# Designing a minibinder against a Fur family transcriptional regulator

An arginine on a loop was the most distinctive residue of this site: in the starting model, the binder met it with aromatic rings and a negative charge at once. It belonged to the target, a Fur family transcriptional regulator from Rhodospirillales.

Target sequence: MARTRAHNPRPFKREKHDHRRCVTTALDRAAKVCAAKGARLTAIRRQVLELVWQSHRPAGAYDILAALGRKRDYVAPPTVYRALEFLRAQGLVHRIESLNAFVGCERPGEPHCGQFLICRACGRAAEMADGRIEAAVRRGLAEAGFALERPTVEALGLCPDCQPPAEAGNA

The starting minibinder, 72 residues long: MRVKATVEFDGKTYTADFNEAEPNKQSYVDFDNGYFHEISWSPREGIVYIDLYDKKGELLKELAYPAEDFLQ

Predicted structure:
Amino acid sequence: MARTRAHNPRPFKREKHDHRRCVTTALDRAAKVCAAKGARLTAIRRQVLELVWQSHRPAGAYDILAALGRKRDYVAPPTVYRALEFLRAQGLVHRIESLNAFVGCERPGEPHCGQFLICRACGRAAEMADGRIEAAVRRGLAEAGFALERPTVEALGLCPDCQPPAEAGNA
Amino acid sequence: MRVKATVEFDGKTYTADFNEAEPNKQSYVDFDNGYFHEISWSPREGIVYIDLYDKKGELLKELAYPAEDFLQ
């Protein structure tokens, strides 16, 4: 704990952090990204994005549909799928392919390699951005003659909160 | 590939021009009362969508057409 506090890991936020500020920040950035692209962050799109950001756990389309049904009159499943596709196309959410679920993008409006860390114990996912990983993927695939369009890295493991204590000095 | 959608709705004509190389593009038609249509194309689905929104951005109506109806 003390050692990780001095070099606080950036991908995973603590469970008790002020998540409302994360959501508010994400929604404000999304509005600016959409406006810059001439796209409109309509009410349903904003609400879907809010639900994706509601926790740091990837959200499936069915979970989003169920949550919307508690807050709105009937919403057709295609409406949710279309909202998610819009958000993904604007770079506001990422699809976690292995889970068929979505997370909010921490750096909207920036090109980057999708690098996702998935905790098998608590289900949280975090995005990281490491230029060395991106460069290694590009180099390796270029050497293989592959015309890379969009890389994605998904890593399964344990987040800091789900690991045994990292410092076991009393062992 | 390009899709040029021309749709008549409520006595008005709406036109959108899409390029498959730019799949994120949407086209908008605004009305005086703040309502608007969004016209978009999903190459993956092969569908052109024409959606009506109120002035608060709430979705009122979704119309979906095969993109083939608009290809030339």

All structures here were predicted, and every binding outcome was computed from them rather than measured.

That arginine was the target's Arg40. The binder's Tyr28 and Phe36 lay against it, and its Asp30 formed a salt bridge with it, a close pairing of opposite charges. Similar pairings linked binder Glu38 to target Arg45, binder Asp51 and Glu62 to target Arg82, and binder Glu58 to target Arg72.

A script chose the mutations, all of them in the binder. Each variant was built on the best design so far, the current lead, and compared with it.

Variant 1. The predicted affinity conferred by Glu58Thr roughly equalled that of the starting design. In its binder loop, Glu58 had rested against the target's Ala43 and paired with its Arg72. The shorter, neutral threonine gave up both and only grazed target Ile44 and Thr79. Nearby contacts shifted too: binder Lys56 took over from Gly57 in hydrogen bonding to the target's backbone, binder Tyr53 traded packing on target Thr42 for a hydrogen bond to Arg45, and binder Tyr28 left target Ala39. Gains may have offset losses, and the mutation was not kept.

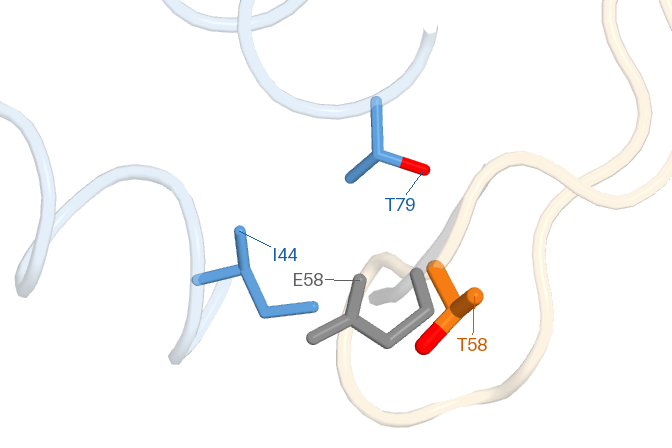
Glu58Thr near target Ile44 and Thr79, with the old binder laid onto the new pose, the old side chain in gray, the new one in orange and target residues in blue. The close-ups each come from a single predicted structure, whose polar contacts are dashed; the text goes by what most predictions agree on, which may be fewer bonds.

Variant 2. The Arg44Glu variant was expected to bind about as well as the current lead. Arg44, in a binder loop, had formed a salt bridge with the target's Glu85 while sitting near the like charge of its Arg88. Glutamate made no lasting contact with the target. Removing an attraction and a repulsion together plausibly left little net change, and Arg44 stayed.

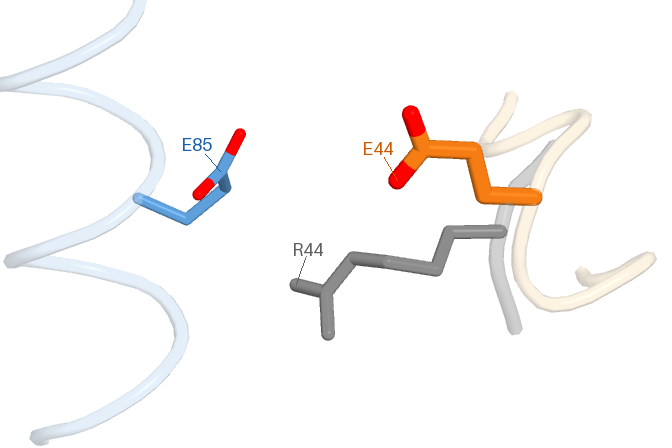
Arg44Glu shown with the target's Glu85.

Variant 3. After Gly57Asp, the predicted affinity for the target was higher. This loop glycine had made a backbone-to-backbone hydrogen bond with the target's Ala43. Aspartate preserved that bond and also settled against target Thr42. No salt bridge appeared, so the added packing was the most direct explanation, although a negative charge may also have suited this arginine-rich surface. The variant became the current lead.

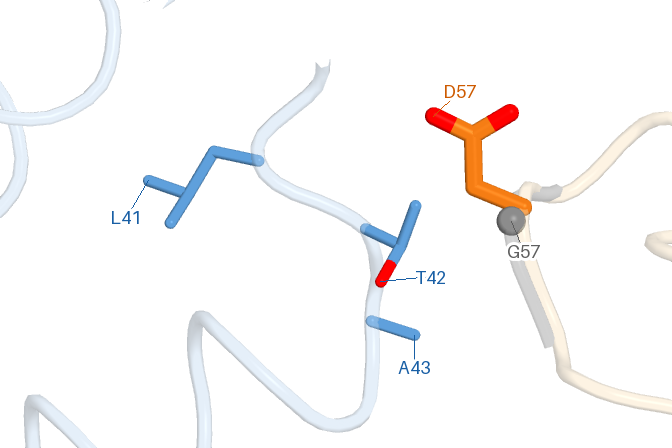
Gly57Asp beside the target's Leu41, Thr42 and Ala43.

Variant 4. For Tyr28Glu, the predicted outcome was a large loss of affinity. From the binder's third strand, Tyr28 had lain against the target's Ala39 and Arg40 and hydrogen bonded to that arginine's backbone. With glutamate there, the binder could not be placed reliably on the target, leaving no new contacts to interpret. An acid near an arginine can look attractive, but it apparently could not replace the tyrosine's ring and hydroxyl. The mutation was dropped.

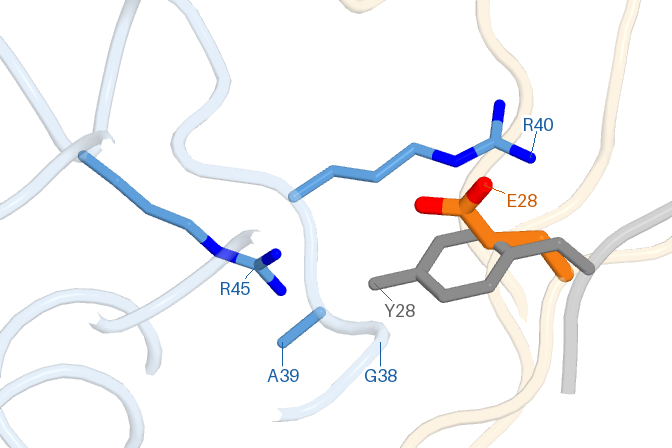
Tyr28Glu laid onto the earlier design's pose, with target Gly38, Ala39, Arg40 and Arg45.

Variant 5. With Tyr28Leu, the binder was predicted to underperform the current lead by a wide margin. Leucine still touched the target's Arg40, but the backbone hydrogen bond and the contact with target Ala39 were gone, and binder Glu62 no longer packed against target Thr79. A hydrophobic side chain alone seemed insufficient here, so the tyrosine was retained.

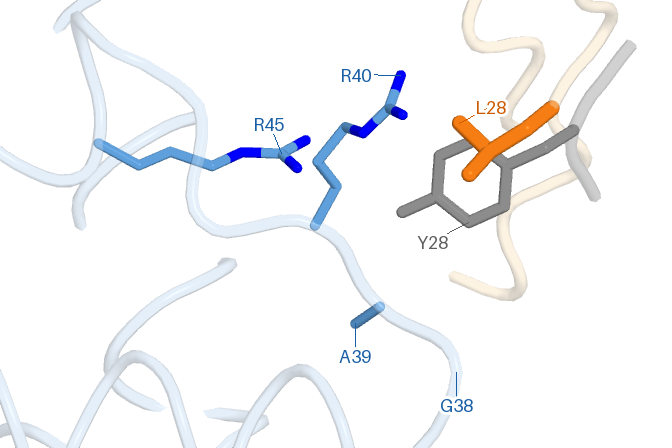
Tyr28Leu with the target's Gly38, Ala39, Arg40 and Arg45.

Variant 6. Under Tyr28Lys/Tyr53Phe, modelled binding was far worse. No dependable arrangement of the complex emerged. Lysine put a positive charge where Tyr28 had met the target's Arg40, while phenylalanine removed the hydroxyl from a fifth-strand residue that had rested on target Thr42. The earlier results at position 28 made lysine the likelier cause, but the effects could not be separated. Neither mutation was kept.

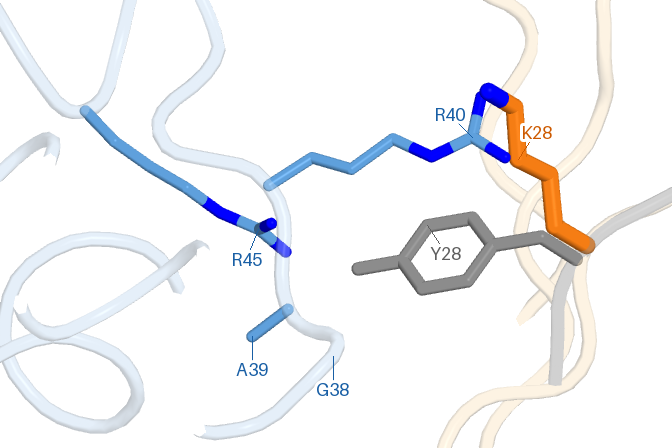
Tyr28Lys laid onto the earlier design's pose, near target Gly38, Ala39, Arg40 and Arg45.

Variant 7. The computed affinity conferred by Glu58Ala trailed that of the current lead. Alanine lost the packing against target Ala43 and the salt bridge to target Arg72, with nothing steady in their place. Threonine had lost these too without a clear penalty, so the salt bridge was unlikely to be the whole story. Alanine's lack of a polar group may have mattered. Glu58 remained.

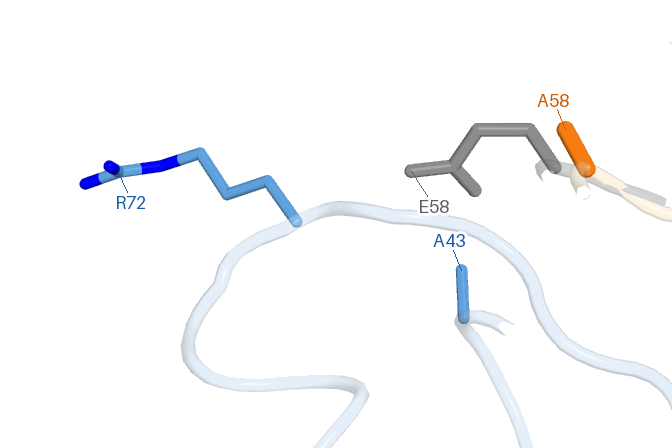
Glu58Ala with the target's Ala43 and Arg72.

Variant 8. The Glu38Lys variant was expected to bind far more weakly than the current lead. Glu38, on the binder's fourth strand, had formed a salt bridge with Arg45 in a target helix. After the charge reversal, the model found no convincing placement for the binder. Turning an attraction into a repulsion was the probable cause, and the mutation was discarded.

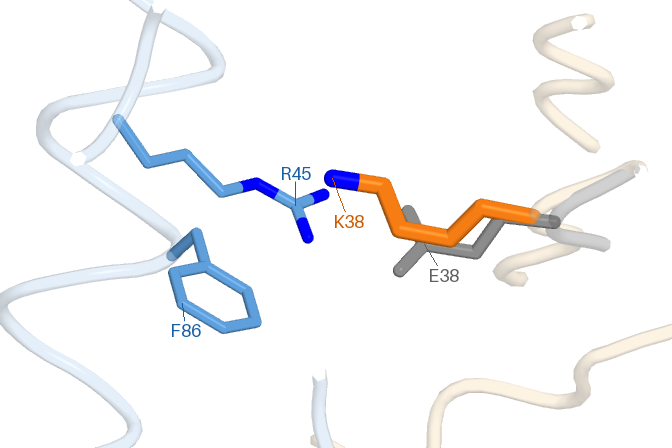
Glu38Lys laid onto the earlier design's pose, with target Arg45 and Phe86.

Variant 9. After Asp30Glu/Glu58Asp, the predicted affinity was about the same. On the binder's third strand, the longer Glu30 maintained the salt bridge to target Arg40. The shorter Asp58 lost its pairing with target Arg72 and only brushed Ala43, while binder Asn24 came away from target Ala89. This again suggested that a polar residue at position 58 could manage without the salt bridge. The current lead was unchanged.

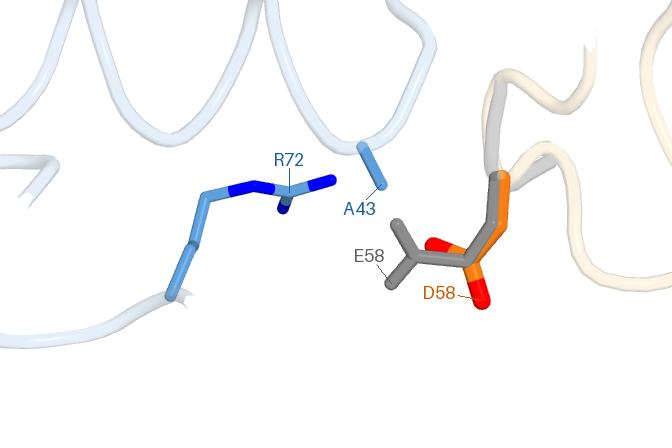
Glu58Asp with the target's Ala43 and Arg72.

Variant 10. For Phe36Trp, the prediction was a loss of affinity. Phenylalanine on the binder's fourth strand had leaned on target Arg40, and tryptophan reached target Thr42 as well. However, binder Asp57 lost its own packing against that threonine, and binder Glu58 lost its packing against target Ala43. The larger ring may have gained its contact by crowding the binder's loop, and it was not adopted.

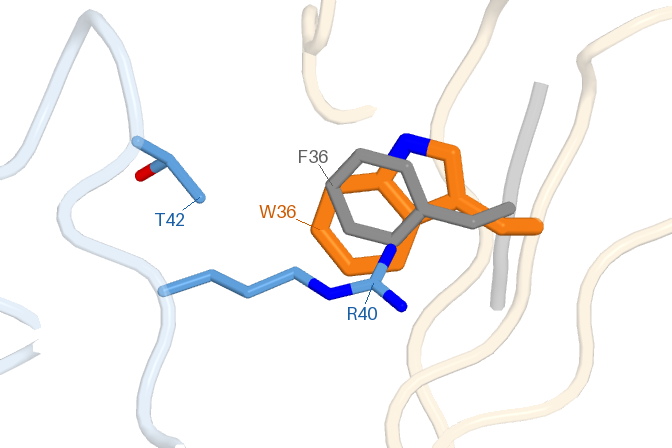
Phe36Trp beside the target's Arg40 and Thr42.

Variant 11. With Asp30Glu alone, the binder was predicted to perform much like the current lead. Either acid formed the salt bridge to the target's Arg40, suggesting that this position tolerated a little extra length when the charge was preserved. Asp30 stayed in place.

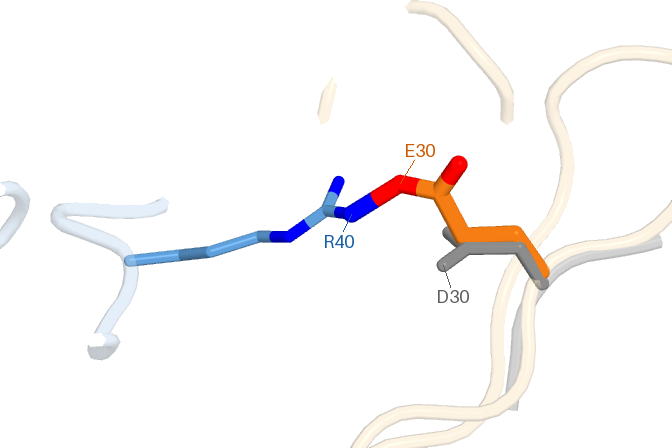
Asp30Glu next to the target's Arg40.

Variant 12. Under Ser40Leu/Glu62Leu, computed binding was worse. At binder position 40, on the fourth strand, serine and leucine both merely skimmed target Arg82. Glu62, on the sixth strand, had formed a salt bridge with that arginine and had both packed against and hydrogen bonded to target Thr79; Leu62 only lay against the arginine. Binder Leu59 picked up contact with target Thr79, but binder Asn24 and Glu58 lost their packing on target Ala89 and Ala43, respectively. Losing Glu62's polar contacts was a plausible cause, though neither mutation was tested alone. Both were dropped.

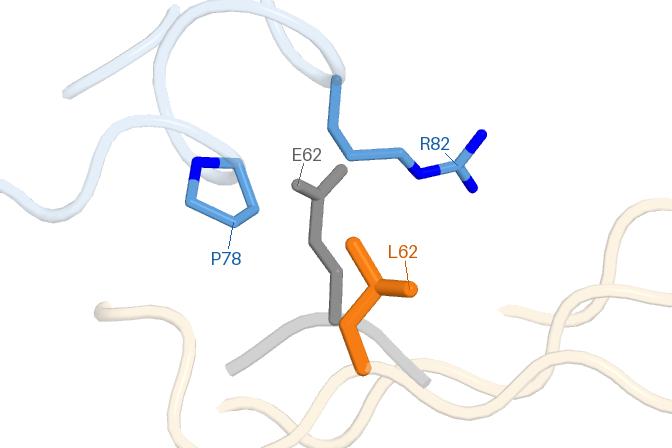
Glu62Leu near target Pro78 and Arg82, with the old binder laid onto the new pose.

Variant 13. The predicted affinity conferred by Tyr14Trp exceeded that of the current lead. Neither ring, on the binder's second strand, made persistent contact with the target, and elsewhere binder Asn24 lost its contact with target Ala89. The contacts did not explain the gain, although an effect on the binder's own fold was possible. This variant became the current lead, carrying Trp14 alongside Asp57.

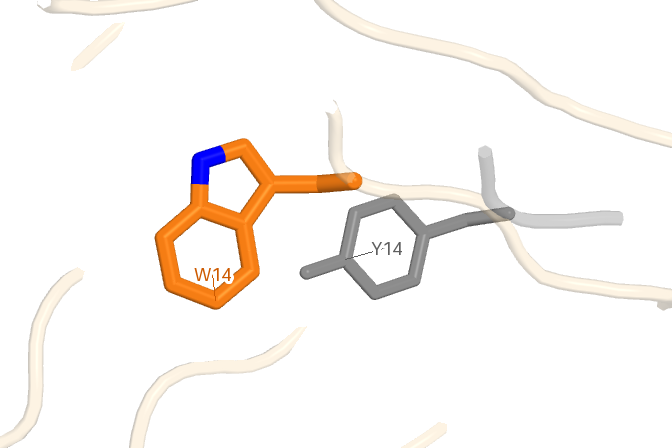
Tyr14Trp, with the old binder laid onto the new pose and no target residue near enough to draw.

Variant 14. The Glu20Asp/His37Ile variant was expected to bind more strongly than the current lead. Binder position 20 lay in a loop and position 37 on the fourth strand, and neither engaged the target steadily before or after. Isoleucine generally suits strands and might have steadied the one bearing Phe36 and Glu38, but the contacts offered no explanation and neither mutation could be credited alone. Both were carried forward.

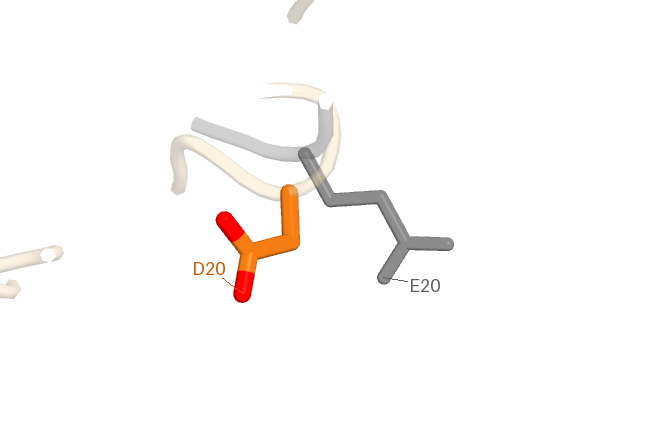
Glu20Asp, with no target residue close enough to show.

Variant 15. After Tyr53Trp, the predicted affinity was much lower. Tyrosine had rested on the target's Thr42, whereas tryptophan spread across its Thr42, Ile44 and Arg45. Meanwhile, binder Asp57 lost its backbone hydrogen bond to target Ala43, binder Glu58 lost its packing there, and binder Glu62 lost its hydrogen bond to target Thr79. The binder's Glu45 also came near the like charge of target Glu85. As at position 36, extra bulk seemed to disturb the surrounding fit, and the mutation was rejected.

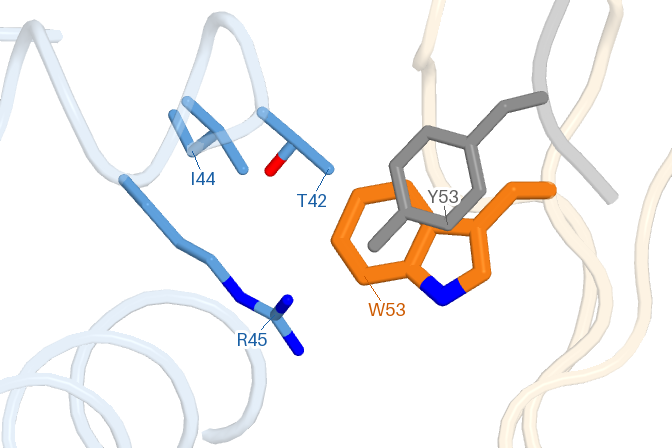
Tyr53Trp with the target's Thr42, Ile44 and Arg45.

The best design overall was variant 14, which carried Tyr14Trp/Glu20Asp/His37Ile/Gly57Asp. It was predicted to bind far better than the starting design, and its interface was modelled with confidence.

Final sequence: MRVKATVEFDGKTWTADFNDAEPNKQSYVDFDNGYFIEISWSPREGIVYIDLYDKKDELLKELAYPAEDFLQ

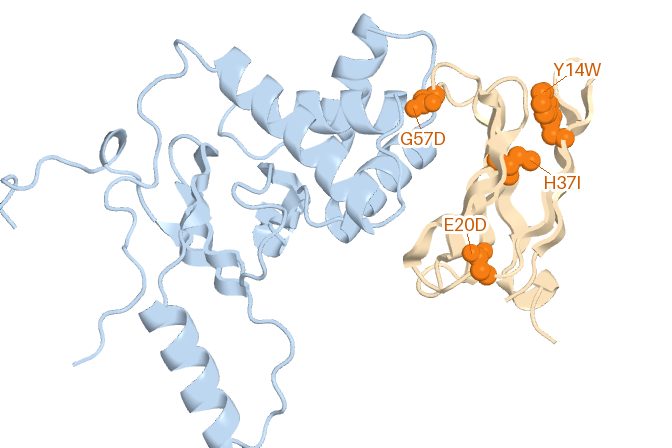
The whole final complex, with the target in pale blue, the binder in pale orange and the side chains that differ from the start as orange spheres.

Against this target, the predictions favored a binder that met arginines with acids and well-fitted aromatic rings. Around the target's Arg40, that meant tyrosine at binder position 28, phenylalanine at 36 and either acid at 30. They favored binder Glu38 opposite target Arg45, and binder Tyr53 and Asp57 against target Thr42. In the final model, target Arg82 was held by the binder's Ser40, Tyr49, Asp51 and Glu62, while binder Gln26 met target Phe86 and Gln90, though none of these binder positions was varied alone. Binder position 58 accepted the polar side chains tried, and away from the interface the predictions favored Trp14 and the Asp20/Ile37 pair.

The binder changes they disfavored were replacing Tyr28, reversing the charge at 38, trimming 58 to alanine, putting leucines at 40 and 62 together, and enlarging 36 or 53 to tryptophan. At those last positions, a bigger ring touched more of the target while other binder residues lost their hold, and predicted binding fell.